Minibinder design against a tail terminator

The target is a tail terminator protein, or possibly one domain of it, with this sequence: MRLDDPQATTALRQLLLKLVEGIPISTQLPREVTVPRIRIERVGGKDENRVTASPRFAIQIYAADGPAAERITGQLALALLEGEWPGTRTAAGHRLRGWEEESVMSFPDPDRTDLARWQILGRLRISKLRPA

Its binding site is an arginine-rich surface of strands and loops. The starting design is an 82-residue minibinder: SEVIRILKMLAELVKDEKKVAAKLRKYIKKYGSLGSSSSGGGLYPKKDRDAIILALGMAMDAKYNPEVDRLAFKAVKLLEAQ

Co-folded model of the target and the binder:
Amino acid sequence: MRLDDPQATTALRQLLLKLVEGIPISTQLPREVTVPRIRIERVGGKDENRVTASPRFAIQIYAADGPAAERITGQLALALLEGEWPGTRTAAGHRLRGWEEESVMSFPDPDRTDLARWQILGRLRISKLRPA
Amino acid sequence: SEVIRILKMLAELVKDEKKVAAKLRKYIKKYGSLGSSSSGGGLYPKKDRDAIILALGMAMDAKYNPEVDRLAFKAVKLLEAQ
């Protein structure tokens, strides 16, 4: 086992791709936003200790209307809380430890007023240890 | 001491993870008979603190278990405060 950067943004994207099928997930929005779409953004967070990172993420769900955005957001928030994925390893070898939800809210994008957006804010708990 | 008490609890909780449990039991055996009133002010040498912290991380990584996480986090915090 060795300490290494857990690549948490990549790890979260790969986790969300497993939890939600058929919805594109990226860190940056394309010029033309097709919906539904998920954007993830690392927005802070501190390590818990020498062996666990806890970066904070904004998970933003774009959809054509409020009910669609809320439905997808609710399904994703529930999938994050179900608990079967904690303990699995990322592609880089780091164990996912859990998700700590901080908020779930409607969060309109002022630059895309024709779309609805919801946000899940939380922390991804992820091990800084990997197999050598 | 409190660290050793936690290590004993964790070794039982992760006993089916043989390698991890053995690492925890190594330090239970090394420090468990000294008690909190023993010499040296109860501090762990840096080499052993680092090894115990890694073993605690391995215990948290062995299987998702909120009780293991809570106990291991507490022990890591105590060792880092030393």
């Amino acid at each position: 086992m060795r300490l290494d950067d857990p690549q948490a943004t990549t790890a979260l994207r790969q986790l969300l791709l497993k939890l939600v099928e058929g919805i594109p997930i990226s860190t940056q929005l394309p010029r033309e936003v097709t919906v539904p779409r998920i954007r993830i953004e690392r927005v802070g967070g501190k390590d818990e200790n020498r062996v666990t990172a806890s970066p904070r993420f904004a998970i933003q769900i774009y959809a054509a209307d409020g009910p669609a955005a809320e439905r997808i957001t609710g399904q994703l928030a529930l999938a994050l809380l179900e608990g079967e994925w904690p303990g699995t390893r990322t592609a880089a070898g780091h164990r996912l430890r859990g998700w700590e939800e901080e908020s779930v809210m409607s969060f309109p994008d002022p630059d895309r007023t024709d779309l609805a957006r919801w946000q899940i804010l939380g922390r991804l708990r992820i091990s800084k240890l990997r197999p050598a | 001491s409190e660290v050793i008490r936690i290590l004993k609890m964790l070794a039982e909780l992760v006993k089916d993870e043989k390698k991890v449990a053995a690492k925890l039991r190594k330090y239970i055996k090394k420090y468990g008979s000294l008690g909190s009133s023993s010499s040296g002010g109860g501090l762990y040498p840096k080499k052993d603190r680092d090894a115990i912290i890694l073993a605690l991380g391995m215990a948290m990584d062995a299987k998702y278990n909120p009780e293991v996480d809570r106990l291991a986090f507490k022990a890591v915090k105590l060792l880092e405060a030393q």

All structures and binding outcomes here are computed predictions, not measurements.

At the start, Asp50 and Ile53 in binder helix 3 meet target Arg50. Further along, binder Met58 touches target Met1, Met60 lies against target Arg97, and Asp61 engages target Arg95, Arg97 and Ser127. A loop carrying binder Tyr64 leads into helix 4, where Asp69 forms salt bridges with target Arg97 and Arg125, and Phe73, Val76 and Glu80 run along target Glu48 to Arg50.

1. The substitutions are methionine 60 to arginine in binder helix 3 and valine 76 to asparagine in helix 4. Our calculations indicate that they disfavor complex formation. Met60 and Val76 had rested against target Arg97 and Asn49, respectively, but the variant cannot be placed reliably on the target. Repulsion between the new arginine and target Arg97 is plausible, though either substitution could be responsible. The starting design stays.

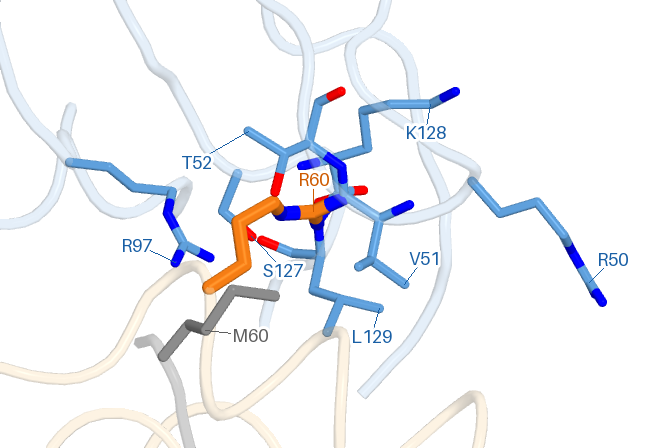
Binder methionine 60 to arginine, laid onto the earlier pose, with the old side chain gray, the new one orange, and target residues including Val51 and Arg97 blue. In every panel, a dashed line is a polar contact in that particular model; the text follows the consensus of the predictions, so the two can differ.

2. With tyrosine 64 to phenylalanine in the binder loop and phenylalanine 73 to asparagine in helix 4, predicted binding appears greatly enhanced. Without its hydroxyl, the ring at 64 keeps target Pro86 and Arg97 and also reaches Gly87. Binder Asn73 trades packing against target Glu48 for hydrogen bonds to Asn49 and Thr52, suggesting that an amide suits this polar loop. Both substitutions carry forward and share the credit.

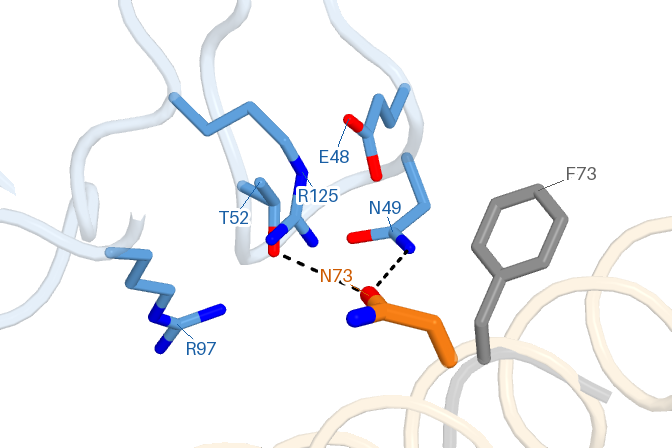
Binder phenylalanine 73 to asparagine, beside target Glu48, Asn49 and Thr52.

3. The variant with aspartate 50 to asparagine in binder helix 3 and phenylalanine 64 to glycine is predicted to perform far worse than the best design so far. The salt bridge to target Arg50 becomes a hydrogen bond, and glycine has no side chain to cover target Pro86, Gly87 and Arg97. Binder Asn73 also loses its bond to target Thr52. Lost charge pairing and lost packing may both contribute, and neither substitution is kept.

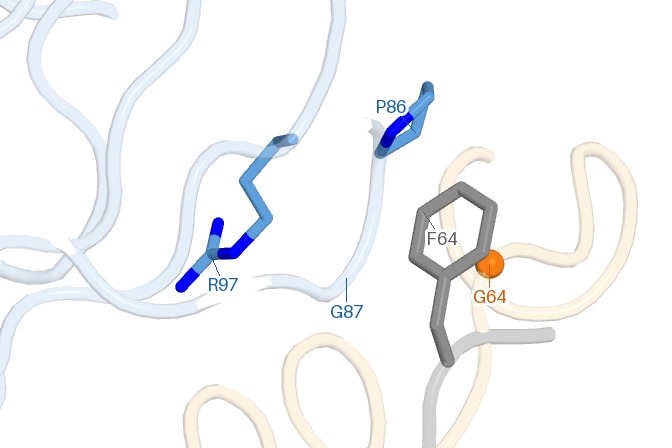
Binder phenylalanine 64 to glycine, with target Pro86, Gly87 and Arg97.

4. The thing to know about leucine 54 to methionine in binder helix 3, with phenylalanine 64 to histidine, is that the pair strengthens the modelled interaction. Leu54 touched only target Leu129, whereas the longer, flexible methionine also reaches Met1, Arg2 and Leu3. Binder His64 retains only target Pro86. Elsewhere, binder Val76 gains target Val51, and Asp61 leaves target Met1. The wider packing at 54 may outweigh the losses. Both substitutions carry forward.

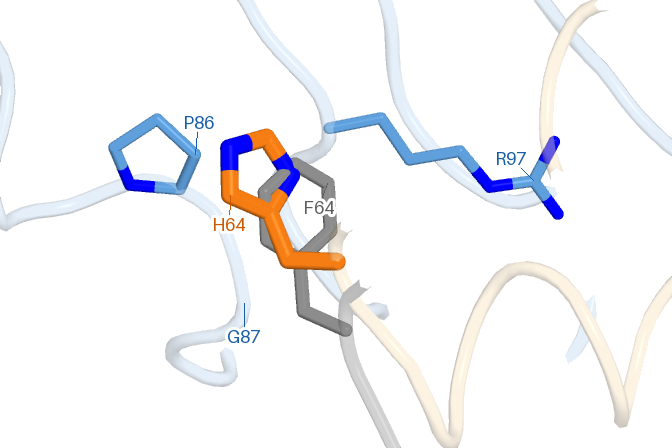
Binder phenylalanine 64 to histidine, near target Pro86, Gly87 and Arg97.

5. As far as predicted binding goes, glycine 57 to alanine in binder helix 3, with histidine 64 to phenylalanine, is beneficial. Where glycine only grazed the surface, the new methyl sits against target Val51 and Leu129, and alanine may also steady the helix. Binder Phe64 recovers target Gly87 and Arg97. Binder Asp61 regains target Met1 and swaps its salt bridge with target Arg97 for bridges to Arg89 and Arg95, while binder Met60 also leaves Arg97. This becomes the best design so far.

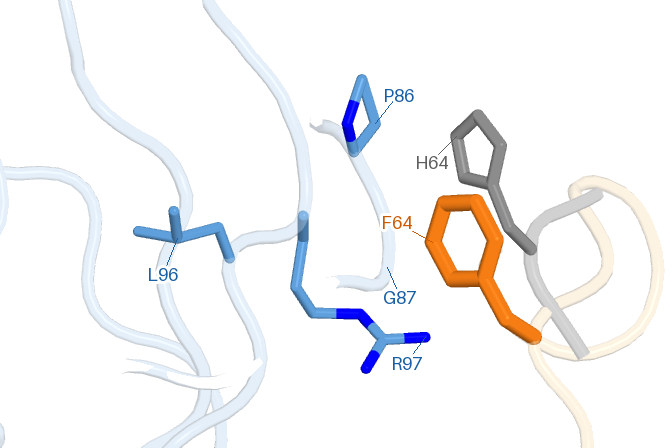
Binder histidine 64 to phenylalanine, with target Pro86, Gly87, Leu96 and Arg97.

6. Our calculations indicate that methionine 54 to phenylalanine and methionine 60 to leucine, both in binder helix 3, together disfavor complex formation. Phe54 keeps target Leu3 and Leu129 and adds Met1 and Arg2, while position 60 shifts from target Val51 to Arg97. Losing the hydrophobic partner at 60 may matter, but the contacts do not clearly explain the result. The pair is dropped.

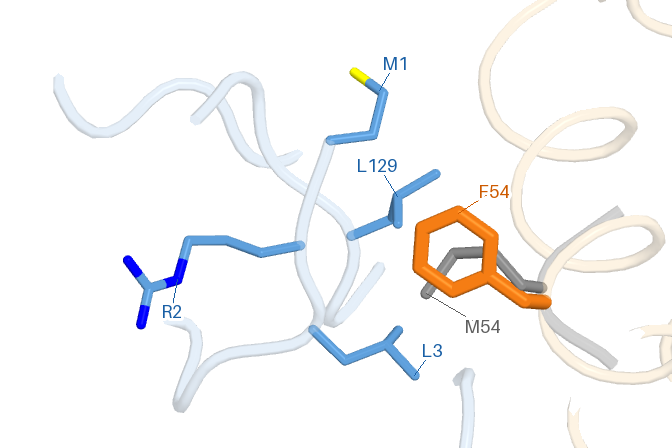
Binder methionine 54 to phenylalanine, beside target Met1, Arg2, Leu3 and Leu129.

7. In the presence of tyrosine 27 to phenylalanine in binder helix 2 and methionine 60 to leucine, modelled binding appears diminished. Neither ring at 27 makes lasting contact with the target. Binder Leu60 again lies on target Arg97 instead of Val51, while Met54 loses target Leu129 and Asp61 loses target Met1. The repeated setback casts suspicion on leucine, although it is not tested alone. Neither substitution is kept.

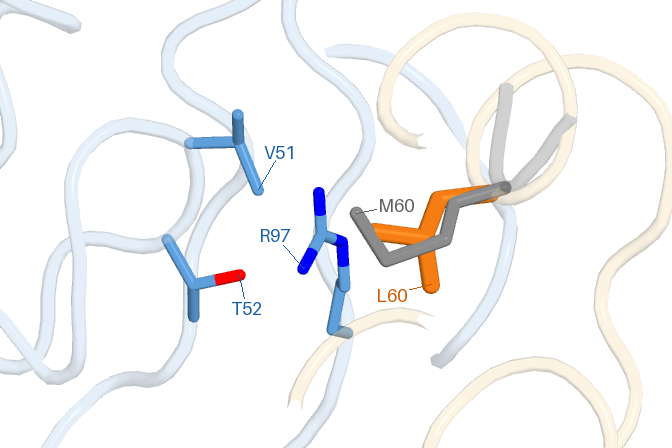
Binder methionine 60 to leucine, with target Val51, Thr52 and Arg97.

8. The variant with methionine 58 to isoleucine in binder helix 3 and asparagine 73 to histidine is expected to bind far worse than the best design so far. Ile58 preserves the contact with target Met1. His73 still bonds to target Thr52 but loses Asn49, and binder Val76 comes away from target Val51. The bulkier ring may fit this loop less well, and branched isoleucine may suit the helix less. Both are discarded.

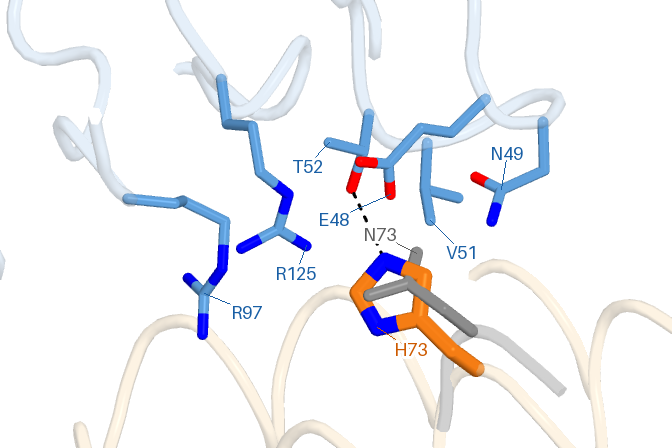
Binder asparagine 73 to histidine, near target Asn49, Val51 and Thr52.

9. The point about methionine 54 to isoleucine with phenylalanine 64 to tyrosine is that they greatly weaken the computed interaction. Binder Ile54 keeps target Leu3 and Leu129, but Tyr64 loses target Gly87. Binder Asp61 turns from target Arg89 back to Arg97, and Ala57 loses target Leu129. Tyrosine also missed target Gly87 in the starting design, so its hydroxyl may hinder close seating of the ring. Neither carries forward.

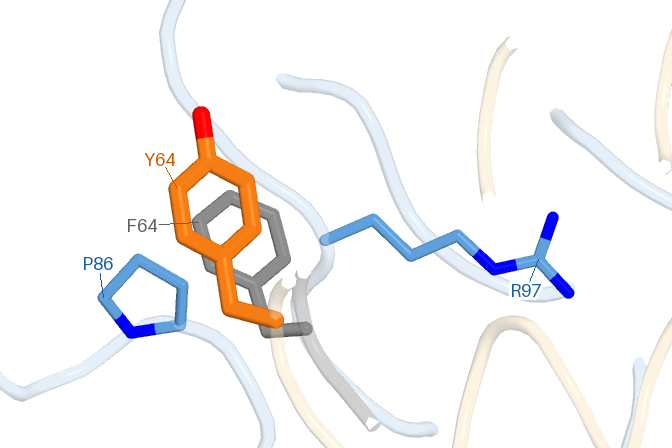
Binder phenylalanine 64 to tyrosine, with the old binder laid onto the new pose, beside target Pro86 and Arg97.

10. For predicted binding, tyrosine 44 to phenylalanine in a binder loop, with methionine 60 to glutamine, is strongly detrimental. Position 44 has no consistent target contact either way. Binder Gln60 leaves target Val51 and hydrogen-bonds to Arg97, which loses its contacts with binder Phe64 and Asp69. The new bond may compete for an arginine that already has good partners. The best design so far stands.

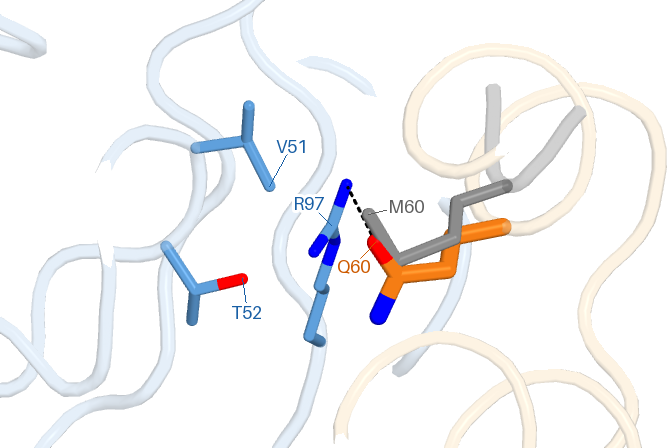
Binder methionine 60 to glutamine, with target Val51, Thr52 and Arg97.

11. Our calculations indicate that aspartate 61 to leucine in binder helix 3, with glutamate 80 to tryptophan in helix 4, strongly disfavors complex formation. Asp61 had bridged target Arg89 and Arg95, and Glu80 had hydrogen-bonded to the backbone of target Arg50. No dependable arrangement emerges for the variant. Replacing these carboxylates with hydrophobic groups probably removes polar anchors on a basic surface. The pair is dropped.

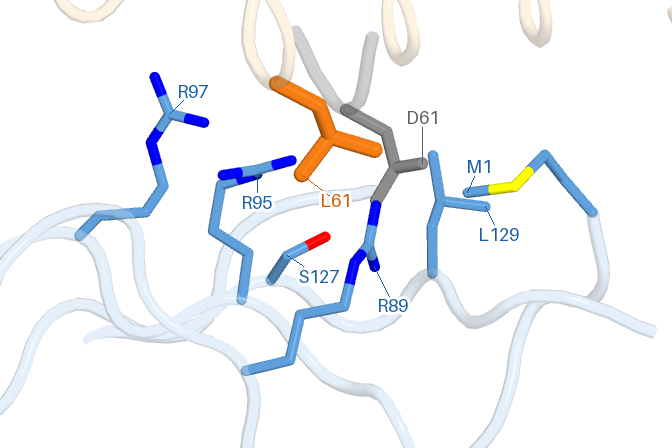
Binder aspartate 61 to leucine, near target Arg89, Arg95 and Arg97.

12. With aspartate 61 to lysine and phenylalanine 64 to leucine in the binder, predicted binding appears sharply diminished. The complex is too uncertain for new contacts to be read. Lysine would put a positive charge where aspartate paired with target Arg89 and Arg95, and leucine lacks the flat ring that covered target Pro86 and Gly87. Either could be costly, and neither is kept.

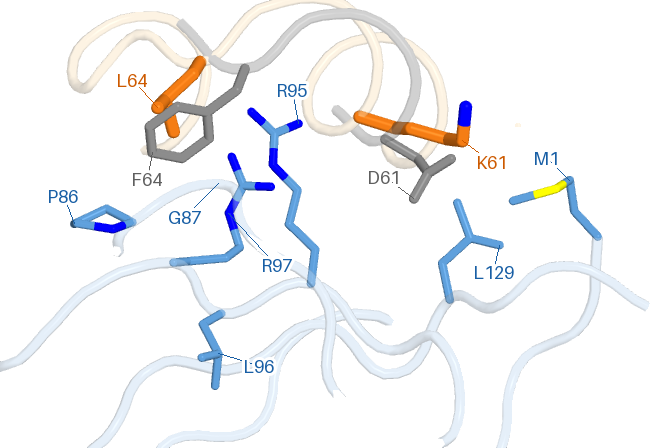
Binder aspartate 61 to lysine and phenylalanine 64 to leucine, with target Pro86, Gly87, Arg95 and Arg97.

13. Against the target, the variant with methionine 54 to leucine and methionine 58 to phenylalanine is predicted to perform worse than the best design so far. Binder Leu54 only skims target Leu3 and Leu129, where methionine packed. Binder Phe58 keeps target Met1 and adds Leu129, which may not make up for the shorter reach at 54. Both methionines stay.

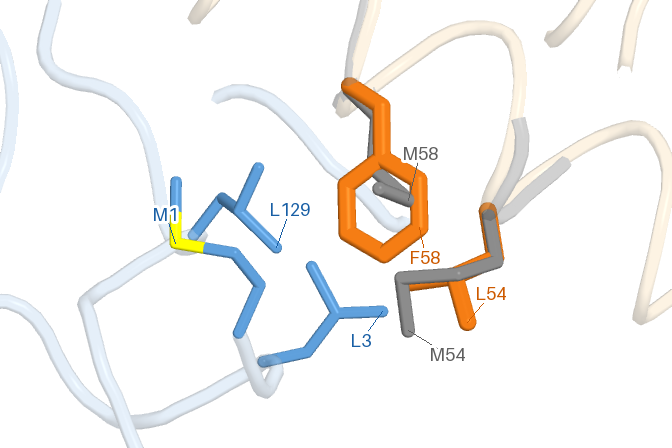
Binder methionine 54 to leucine and methionine 58 to phenylalanine, beside target Met1, Leu3 and Leu129.

14. The thing to know about alanine 57 to asparagine with asparagine 73 to serine is that they greatly weaken the modelled interaction. Binder Asn57 keeps target Val51 and Leu129 and adds a hydrogen bond to Arg97, but Asp61 loses target Arg89 and Met54 loses target Leu3. Binder Ser73 gives up the bonds to target Asn49 and Thr52. Serine may be too short, and asparagine at 57 may unsettle its neighbors. Both are discarded.

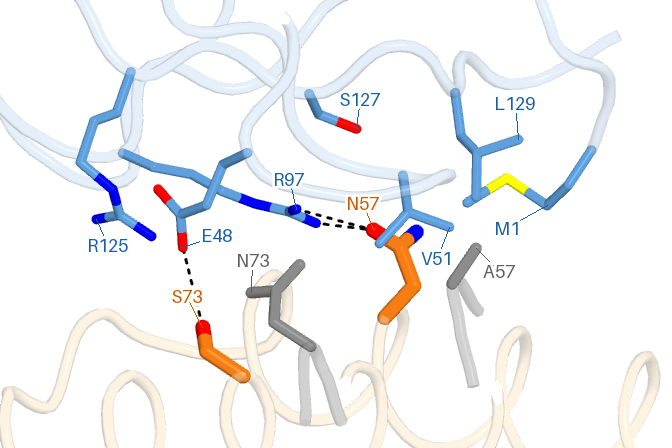
Binder alanine 57 to asparagine and asparagine 73 to serine, with target Glu48, Val51, Arg97 and Leu129.

15. As far as computed binding goes, methionine 60 to valine with aspartate 69 to glutamate in binder helix 4 is highly detrimental. Met60 had touched target Val51, and Asp69 had bridged target Arg97 and Arg125, but the variant's placement is unreliable. Since charge is unchanged, glutamate's extra length or valine's short, branched shape may be the cause. Neither is kept.

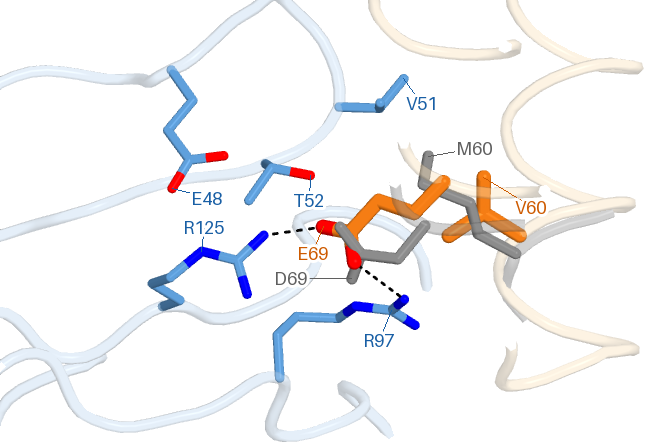
Binder aspartate 69 to glutamate and methionine 60 to valine, near target Val51, Arg97 and Arg125.

16. Our calculations indicate that methionine 60 to arginine with phenylalanine 64 to aspartate strongly disfavors complex formation. These binder positions had supplied nonpolar packing against target Val51, Pro86, Gly87 and Arg97, and no trustworthy complex is predicted once they are charged. Even on this basic site, an acid seems a poor replacement for the ring, though its effect is not isolated. The pair is dropped.

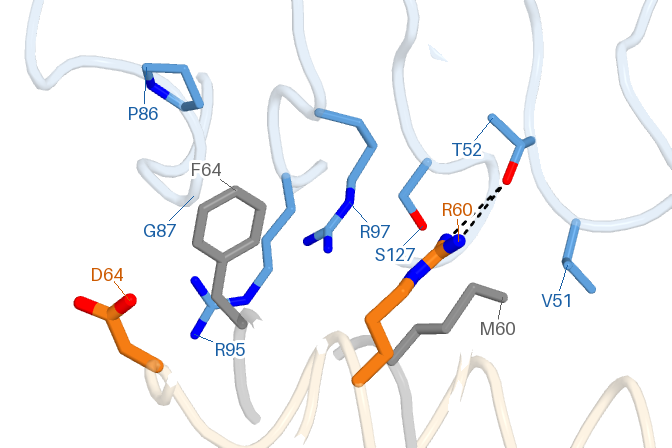
Binder methionine 60 to arginine and phenylalanine 64 to aspartate, with target Val51, Pro86, Gly87 and Arg97.

The best design overall is variant 5, which differs from the start by Met54, Ala57, Phe64 and Asn73. It is predicted to bind far better than the start, and its interface is modelled with confidence. Its sequence is: SEVIRILKMLAELVKDEKKVAAKLRKYIKKYGSLGSSSSGGGLYPKKDRDAIIMALAMAMDAKFNPEVDRLANKAVKLLEAQ

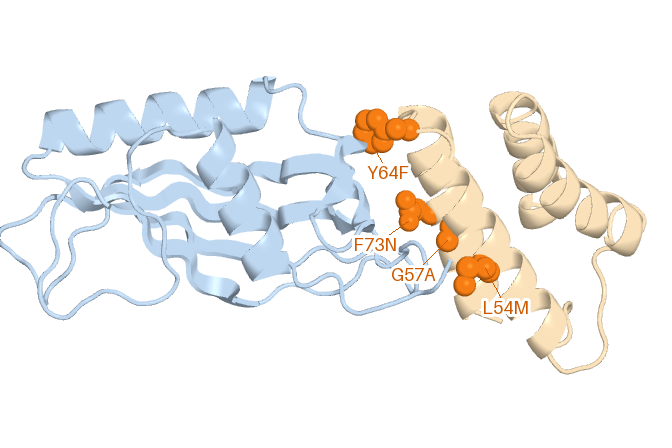
The whole final complex, with the target pale blue, the binder pale orange, and side chains that differ from the start as orange spheres.

Because substitutions come in pairs, the preferences of single positions are inferences. The predictions favor binder acids facing the target's arginines: Asp50 for Arg50, Asp61 for Arg89 and Arg95, and Asp69 for Arg97 and Arg125. Along the target's polar loop, they favor an amide at binder 73 for target Asn49 and Thr52, with binder Glu80 bonding to the backbone of target Arg50.

Between these anchors, they favor well-fitted nonpolar side chains. Flexible methionines at binder 54, 58 and 60 and a small alanine at 57 cover target Met1, Leu3, Val51 and Leu129, with binder Ile53 and Val76 packing alongside. Phenylalanine at binder 64 lies over target Pro86, Gly87 and Arg97. The predictions argue against removing the acids, putting charge at 60 or 64, resizing the side chain at 73, or adding contacts to target Arg97 at the expense of those around it.